# Nanobody substitutions at the interface with a Methylobacteriaceae protein

The starting design was a 125-residue nanobody (VHH) set against a Methylobacteriaceae protein of unassigned function, possibly a single domain of it. All structures and binding outcomes described here were computed, and none was measured.

Target sequence: MIQENAASLMPTLRGRHLYADQGVRVGRVREVRVGQDGTTLLAIVARRRLLGGGEIGIPVSTLSQVGPVLTMRGTRDTIRAIPPL

Starting design: AVQLQASGGGFVQPGGSLRLSCAASGFSLSVYSMGWFRQAPGKEREFVSAIRSSGGRTYYADSVKGRFTISRDNSKNTVYLQMNSLRAEDTATYYCAALVAYVKDPSNEETYLYWGQGTQVTVSS

Predicted complex (target, then binder):
Amino acid sequence: MIQENAASLMPTLRGRHLYADQGVRVGRVREVRVGQDGTTLLAIVARRRLLGGGEIGIPVSTLSQVGPVLTMRGTRDTIRAIPPL
Amino acid sequence: AVQLQASGGGFVQPGGSLRLSCAASGFSLSVYSMGWFRQAPGKEREFVSAIRSSGGRTYYADSVKGRFTISRDNSKNTVYLQMNSLRAEDTATYYCAALVAYVKDPSNEETYLYWGQGTQVTVSS
């Protein structure tokens, strides 16, 4: 089991572009923080304006890296539906 | 391919019990919050219950609180819905779904990415 915290992940995630399915560009990672539940480690993503803008929380555990690309699962519609934090 | 397979539905008398299962393939349930929704003929799909991926926090619609219990077994990649004290109004097709983001209120079906086919629950005398 690997234990990670926001401080250790921030340098590797902050500023990176996040993509979803079919190359949908979600936005940029602004920071890493623990969610209000006290346990879920979140990438805080500045979502593109065309997808609704605002900041959204994406659990770090659901992110994947393929070479230089940071990805999540989701369609354009799913990403637009996420309520901002 | 990602699939969610809901099962365990059937016919039951009022006051009876059923346990629904939702088995996942193509991804790990341990990383996604999971929800159950239901739809009766002629009605909109409605939220039933959800469980977070970490911490295990659970959520219930008011109409099922105290009667239904959601749980997960990550070793079997399966989420369960234990339904007790069933009533006629619980008759519906029950769907499980996976939530891809962190949200405060998991009741909005539009935030769920992956959906199962559903399993029929019929509560009748």
């Amino acid at each position: 089991m690997i234990q990670e915290n926001a401080a250790s992940l921030m340098p590797t995630l902050r500023g990176r572009h996040l993509y979803a399915d079919q190359g949908v560009r979600v936005g940029r990672v602004r920071e890493v923080r623990v969610g209000q539940d006290g346990t879920t480690l979140l990438a805080i993503v500045a979502r593109r304006r065309l997808l609704g803008g605002g900041e959204i929380g994406i659990p770090v555990s659901t992110l994947s890296q393929v070479g230089p690309v940071l990805t999540m699962r989701g369609t354009r519609d799913t990403i637009r539906a996420i309520p901002p934090l | 391919a990602v699939q969610l397979q809901a099962s365990g539905g059937g016919f039951v008398q009022p006051g009876g019990s059923l346990r629904l299962s939702c088995a996942a393939s193509g991804f790990s349930l341990s990383v996604y919050s999971m929800g159950w929704f239901r739809q009766a003929p002629g009605k909109e799909r409605e939220f039933v219950s959800a469980i977070r991926s970490s911490g295990g926090r659970t959520y219930y619609a008011d109409s099922v609180k105290g009667r239904f219990t959601i749980s997960r077994d990550n070793s079997k990649n399966t989420v369960y819905l234990q339904m007790n004290s069933l009533r006629a109004e619980d008759t519906a097709t029950y769907y499980c779904a996976a939530l891809v983001a962190y949200v405060k209120d998991p009741s909005n079906e539009e935030t769920y990415l992956y959906w199962g086919q559903g399993t029929q629950v019929t509560v009748s005398s």

Residues are numbered sequentially along each chain, not by an antibody scheme. In the binder's CDR1, V31 and Y32 rested on target T62, while S54 of CDR2 hydrogen-bonded to target T39 and T40. In CDR3, Y102 lay among target Q36, D37, T40, L42, G57 and P59. Binder A101, V103 and T111 met target I82, P83 and A81, respectively. Binder L113 contacted target R73, G74 and T78, and binder Y114 hydrogen-bonded to the same arginine.

Each trial made one substitution in the working design, meaning the best binder up to that point.

## CDR1 and the front of CDR3

Trial 1 made Y32N, replacing the ring that lay against target T62. Carrying it, the binder was predicted to be severely impaired relative to the starting design. No reliable pose emerged, possibly because a short, polar amide could not cover the same surface.

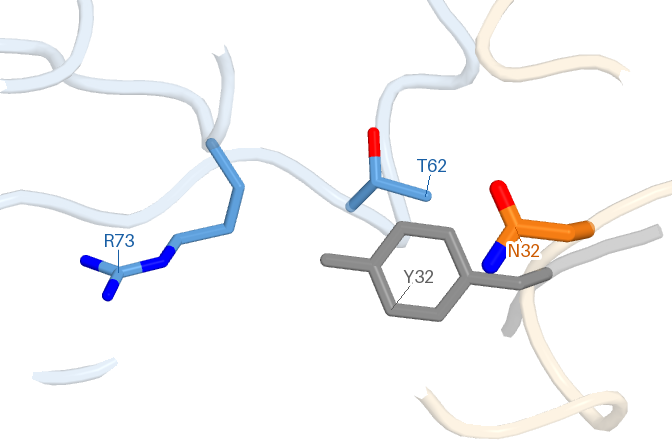
Y32N near target T62 and R73, with the old side chain in gray, the new one in orange and target residues in blue. Only one of the repeated predictions is pictured each time, with dashes for its possible hydrogen bonds; the description keeps to bonds found in a majority of the models.

Trial 2 introduced Y102T. The tyrosine had packed against target D37, T40, L42 and P59, hydrogen-bonded to the Q36 and D37 backbone, and paired its own backbone with target G57. The substitution greatly worsened predicted binding. The binder could not be placed with confidence, and threonine probably lacked the reach to span this site.

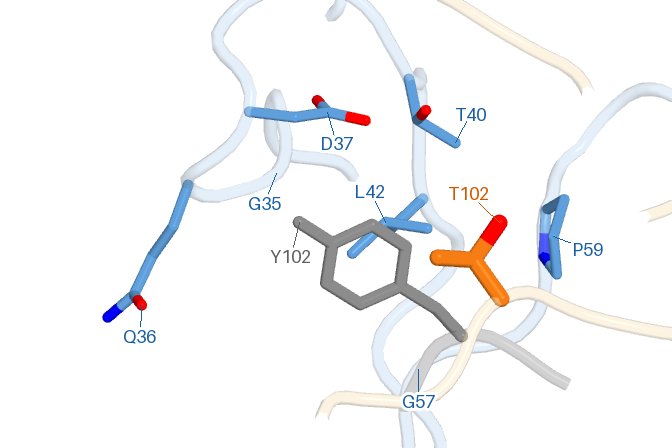
Y102T laid onto the earlier pose, with target G35, Q36, D37, T40, L42, G57 and P59.

## The flanks of CDR3

Trial 3, E110K, reversed the charge of a residue that only grazed target T78 and A81. The computed consequence for complex formation was a gain, and K110 was carried forward. Lysine touched those residues just as lightly, and binder L113 lost its contact with T78. The contacts did not explain the gain, although altered electrostatics may have contributed.

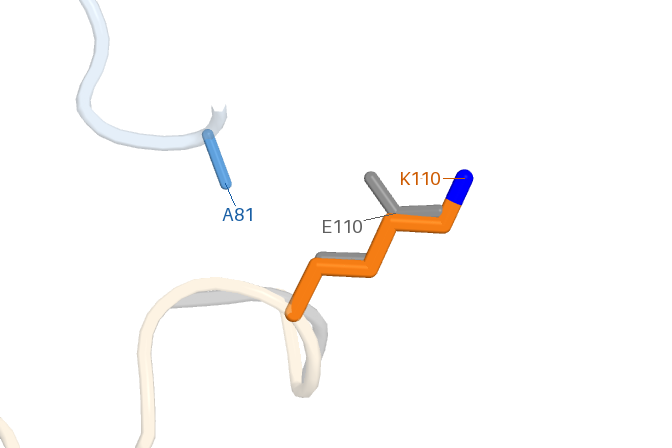
E110K beside target A81.

Trial 4 tested K104R at a position in marginal contact with target Q36. Predicted binding was essentially unchanged, and the working design kept K104. Arginine likewise only brushed Q36, consistent with a charge-preserving exchange at the rim.

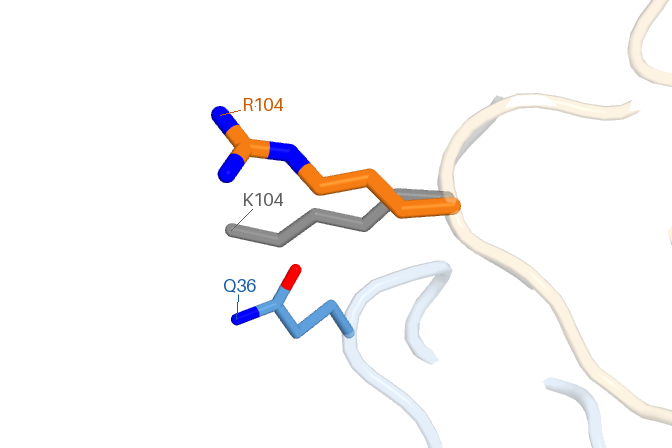
K104R beside target Q36.

Trial 5 made L113Y where leucine rested on target R73 and G74. With tyrosine, the binder was greatly improved in modelled binding and became the working design. Y113 kept both contacts, added packing against target D21 and T75, and hydrogen-bonded to D21. A polar-tipped ring may have suited this largely polar patch better than a branched hydrocarbon.

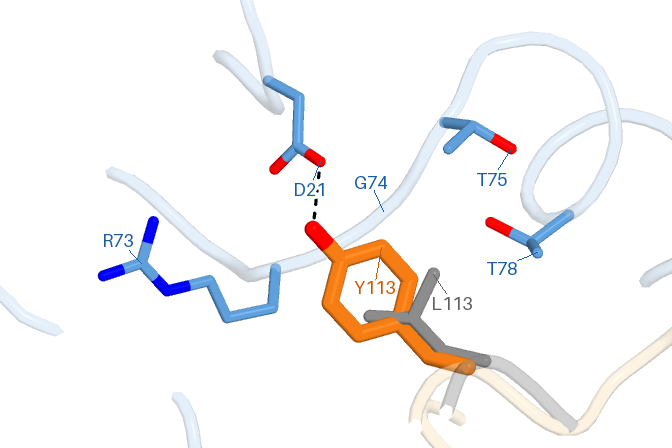
L113Y with target D21, R73, G74, T75 and T78.

## Around the target loop from G35 to T40

Trial 6, G55Y, placed a ring at a CDR2 position that had scarcely reached target T39. It worsened predicted binding and was not retained. Y55 packed against T39, but binder Y102 lost its hydrogen bonds to the target Q36 and D37 backbone and a contact it had by then with target G35. The added bulk apparently disturbed more valuable interactions.

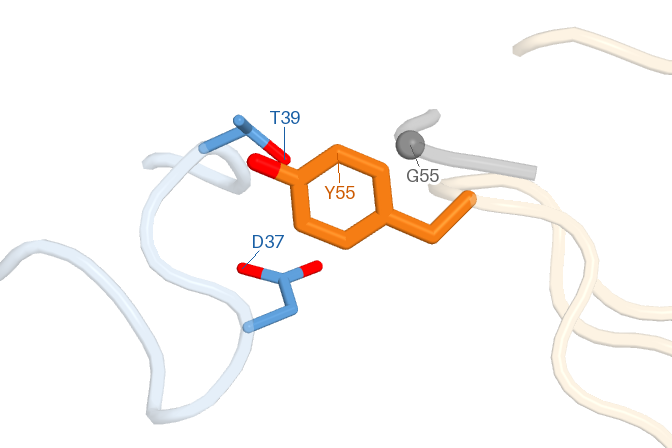
G55Y with target D37 and T39.

Trial 7 applied K104P to the lysine bordering target Q36. The predicted effect on complex formation was a loss, so lysine stayed. Proline lightly touched target P83, and binder Y102 no longer packed against target G35. Since arginine had been tolerated, proline's backbone constraint or the missing positive charge could have been responsible.

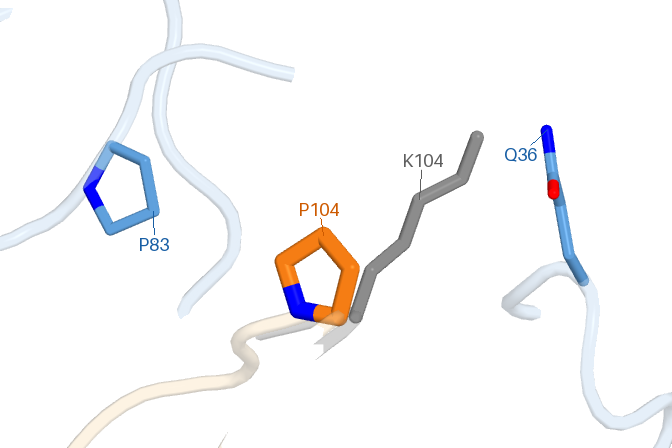
K104P with target Q36 and P83.

## The target surface from R73 to I82

Trial 8 introduced T111I, where threonine had contacted target A81. Binding was computed to improve, and I111 joined K110 and Y113 in the working design. Isoleucine retained A81 and also reached target I82, suggesting that a larger, nonpolar side chain better matched this hydrophobic patch.

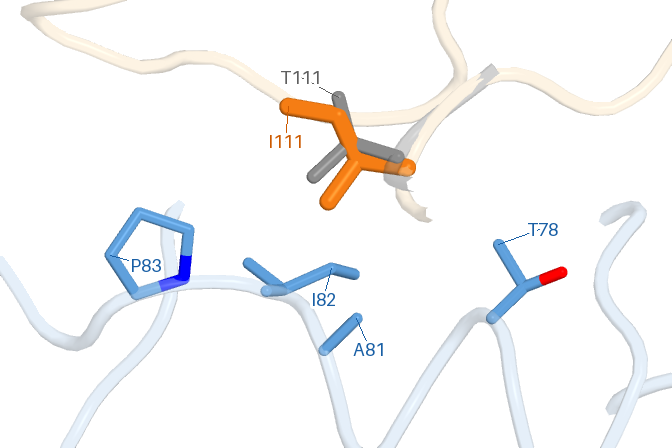
T111I with target T78, A81, I82 and P83.

Trial 9, Y113G, removed the side chain that hydrogen-bonded to target D21 and lay against D21, R73 and G74. The resulting binder was predicted to be weaker, and Y113 remained. Glycine made no persistent target contact. Binder V31 lost a backbone hydrogen bond to target S61, and binder Y102 lost its packing with target P59. A new hydrogen bond from binder S54 to target D37 and contact between binder V100 and target R73 evidently did not compensate. Glycine may have left the loop too flexible.

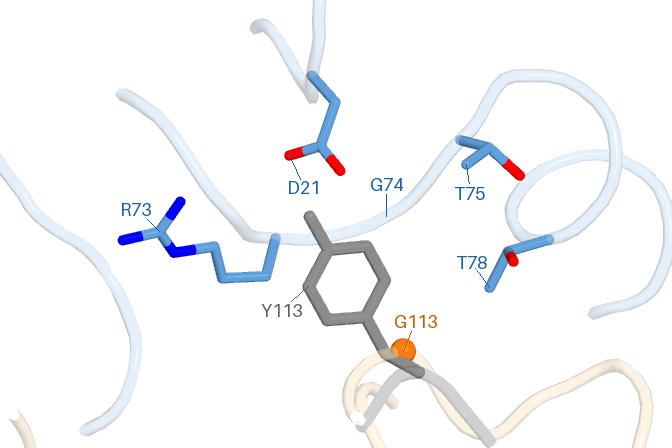
Y113G with target D21, R73, G74, T75 and T78.

## The aromatic contacts near target P59 and T62

Trial 10 made Y102H, exchanging the ring that bridged the target's G35–T40 loop, L42, G57 and P59. This sharply worsened predicted binding and was set aside. No dependable pose was obtained, which suggested that a smaller, more polar aromatic ring could not stand in for tyrosine.

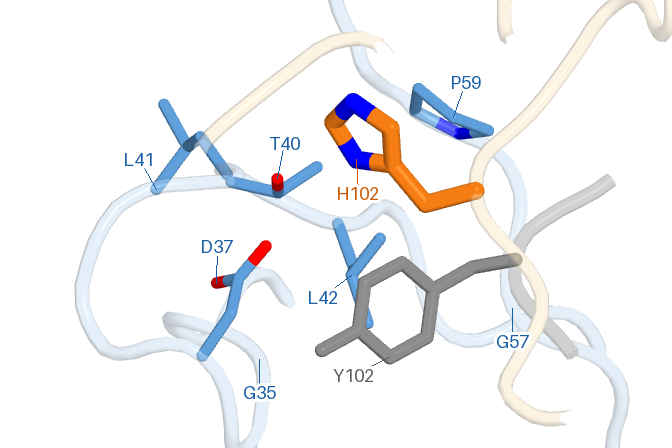
Y102H laid onto the earlier pose, with target G35, D37, T40, L41, L42, G57 and P59.

Trial 11 tested Y32V at the tyrosine resting on target T62. The modelled result was a large loss of binding, and Y32 stayed. Valine hardly reached T62. Although binder S54 gained a hydrogen bond to target D37, binder V31, V100 and Y102 lost, respectively, a backbone hydrogen bond to target S61 and packing against target M72 and G35. Taken with Y32N, this implied that the ring's size and shape mattered more than hydrophobicity alone.

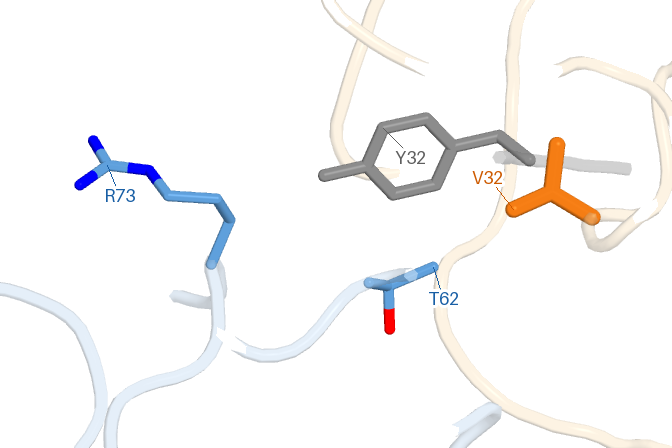
Y32V with target T62 and R73.

Trial 12, Y102N, put an amide in place of the tyrosine that hydrogen-bonded to the target Q36 and D37 backbone. Predicted binding was far weaker than in the working design, which was kept. The variant's placement was uncertain. Asparagine can form hydrogen bonds, but was probably too short to make these ones while filling the site.

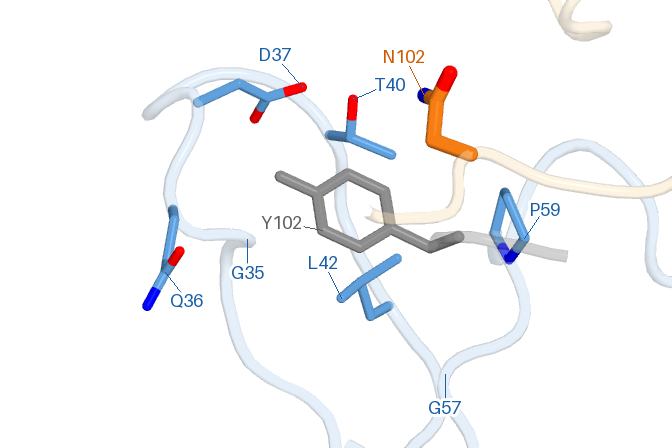
Y102N laid onto the earlier pose, with target G35, Q36, D37, T40, L42, G57 and P59.

## The base of CDR3 beside target R73

Trial 13 made Y114F at a residue that now only skimmed target R73. Carrying phenylalanine, the binder was about unchanged in computed binding, and the substitution was not adopted. F114 packed against R73, and binder Y113 regained contact with target T75. The hydroxyl appeared dispensable.

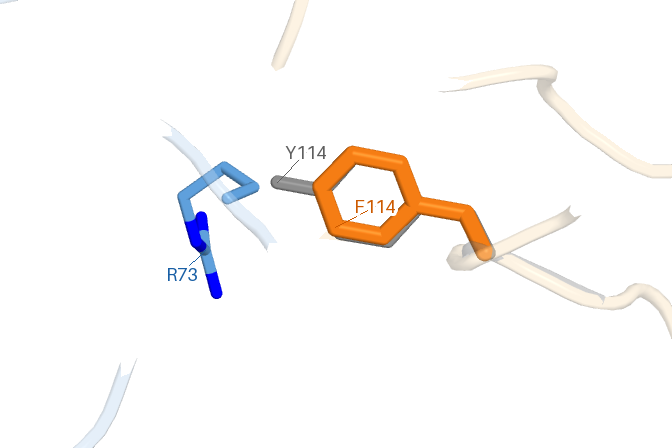
Y114F beside target R73.

Trial 14, Y113A, truncated the tyrosine that engaged target D21, R73 and G74. It left predicted binding much as it was, and Y113 was kept. Alanine only grazed R73. As with glycine, binder V31 lost its bond to target S61, binder Y102 lost target P59, and binder V100 gained target R73. Here, however, binder K110 also gained a backbone hydrogen bond to target T78. That bond, or alanine's lower flexibility compared with glycine, may have compensated. The D21 interaction thus seemed nonessential, and the gain from L113Y may partly have reflected removal of leucine.

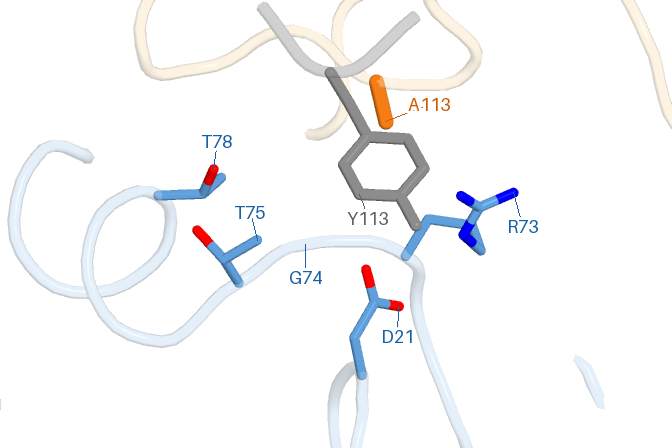
Y113A with target D21, R73, G74, T75 and T78.

## Packing along target P59 to T62 and M72

Trial 15 introduced V31G. Valine had packed against target S61 and T62 and made a backbone hydrogen bond to S61. The predicted consequence was a loss of binding, so V31 remained. Glycine preserved the hydrogen bond but not the packing, pointing to a contribution from the side chain.

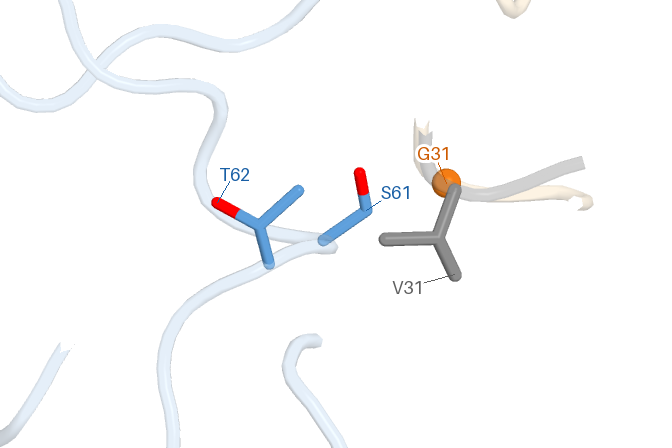
V31G with target S61 and T62.

Trial 16, Y102M, replaced the ring seated against target T40, L42 and P59 with a flexible, nonpolar chain. Binding was computed to be much weaker, and tyrosine was retained. No well-defined pose resulted. Methionine presumably supplied neither the flat packing surface nor the hydrogen bonding of tyrosine.

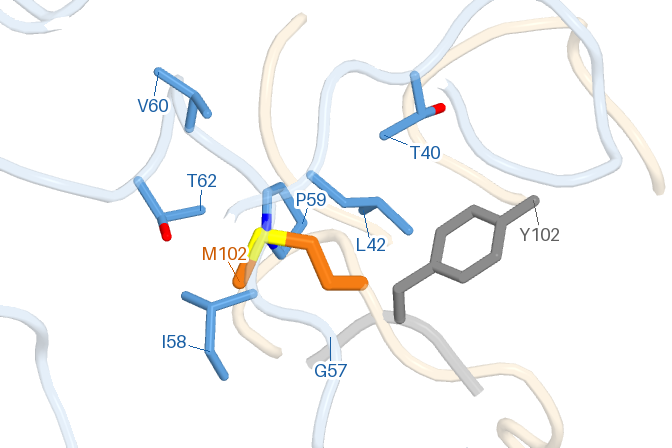
Y102M laid onto the earlier pose, with target T40, L42, G57, I58, P59, V60 and T62.

Trial 17 made V100L, lengthening a residue in contact with target M72. With leucine, the binder was impaired in predicted binding, and V100 stayed. L100 lay against target R73 instead, while binder S54 lost its hydrogen bond to target T39. The longer side chain may have shifted how the binder sat.

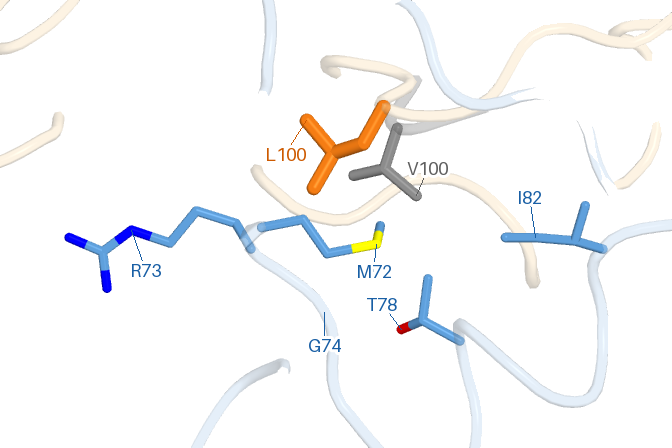
V100L with target M72, R73, G74, T78 and I82.

## The interface as a whole

The highest-ranked design was E110K+T111I+L113Y. It was predicted to bind far better than the starting design, with a confidently modelled interface.

Its sequence: AVQLQASGGGFVQPGGSLRLSCAASGFSLSVYSMGWFRQAPGKEREFVSAIRSSGGRTYYADSVKGRFTISRDNSKNTVYLQMNSLRAEDTATYYCAALVAYVKDPSNEKIYYYWGQGTQVTVSS

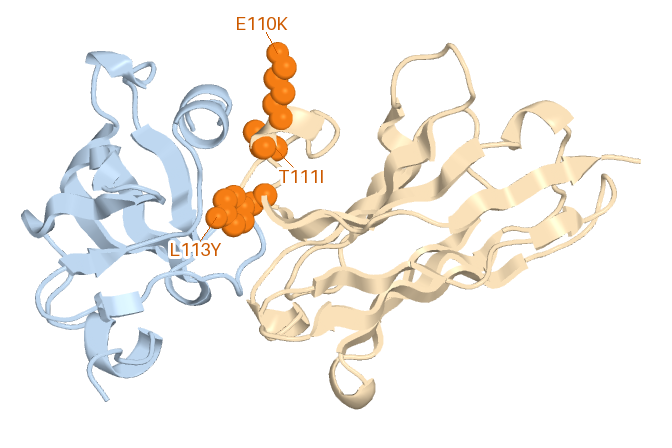
The whole E110K+T111I+L113Y complex, with the target in pale blue, the binder in pale orange and the substituted side chains as orange spheres.

Above all, the predictions favored two binder tyrosines: Y102, which combined broad packing with hydrogen bonds to the target backbone, and Y32, against target T62. Around them they favored valine at binder positions 31 and 100, isoleucine at 111 against target A81 and I82, and lysine over glutamate at binder position 110. At 113, tyrosine far outranked leucine, although alanine did about as well as tyrosine in the presence of I111. Binder positions 104 and 114 tolerated conservative exchanges. The predictions disfavored every tested replacement of Y32 or Y102, as well as glycine at 31 or 113, proline at 104, and the added bulk of tyrosine at 55 or leucine at 100.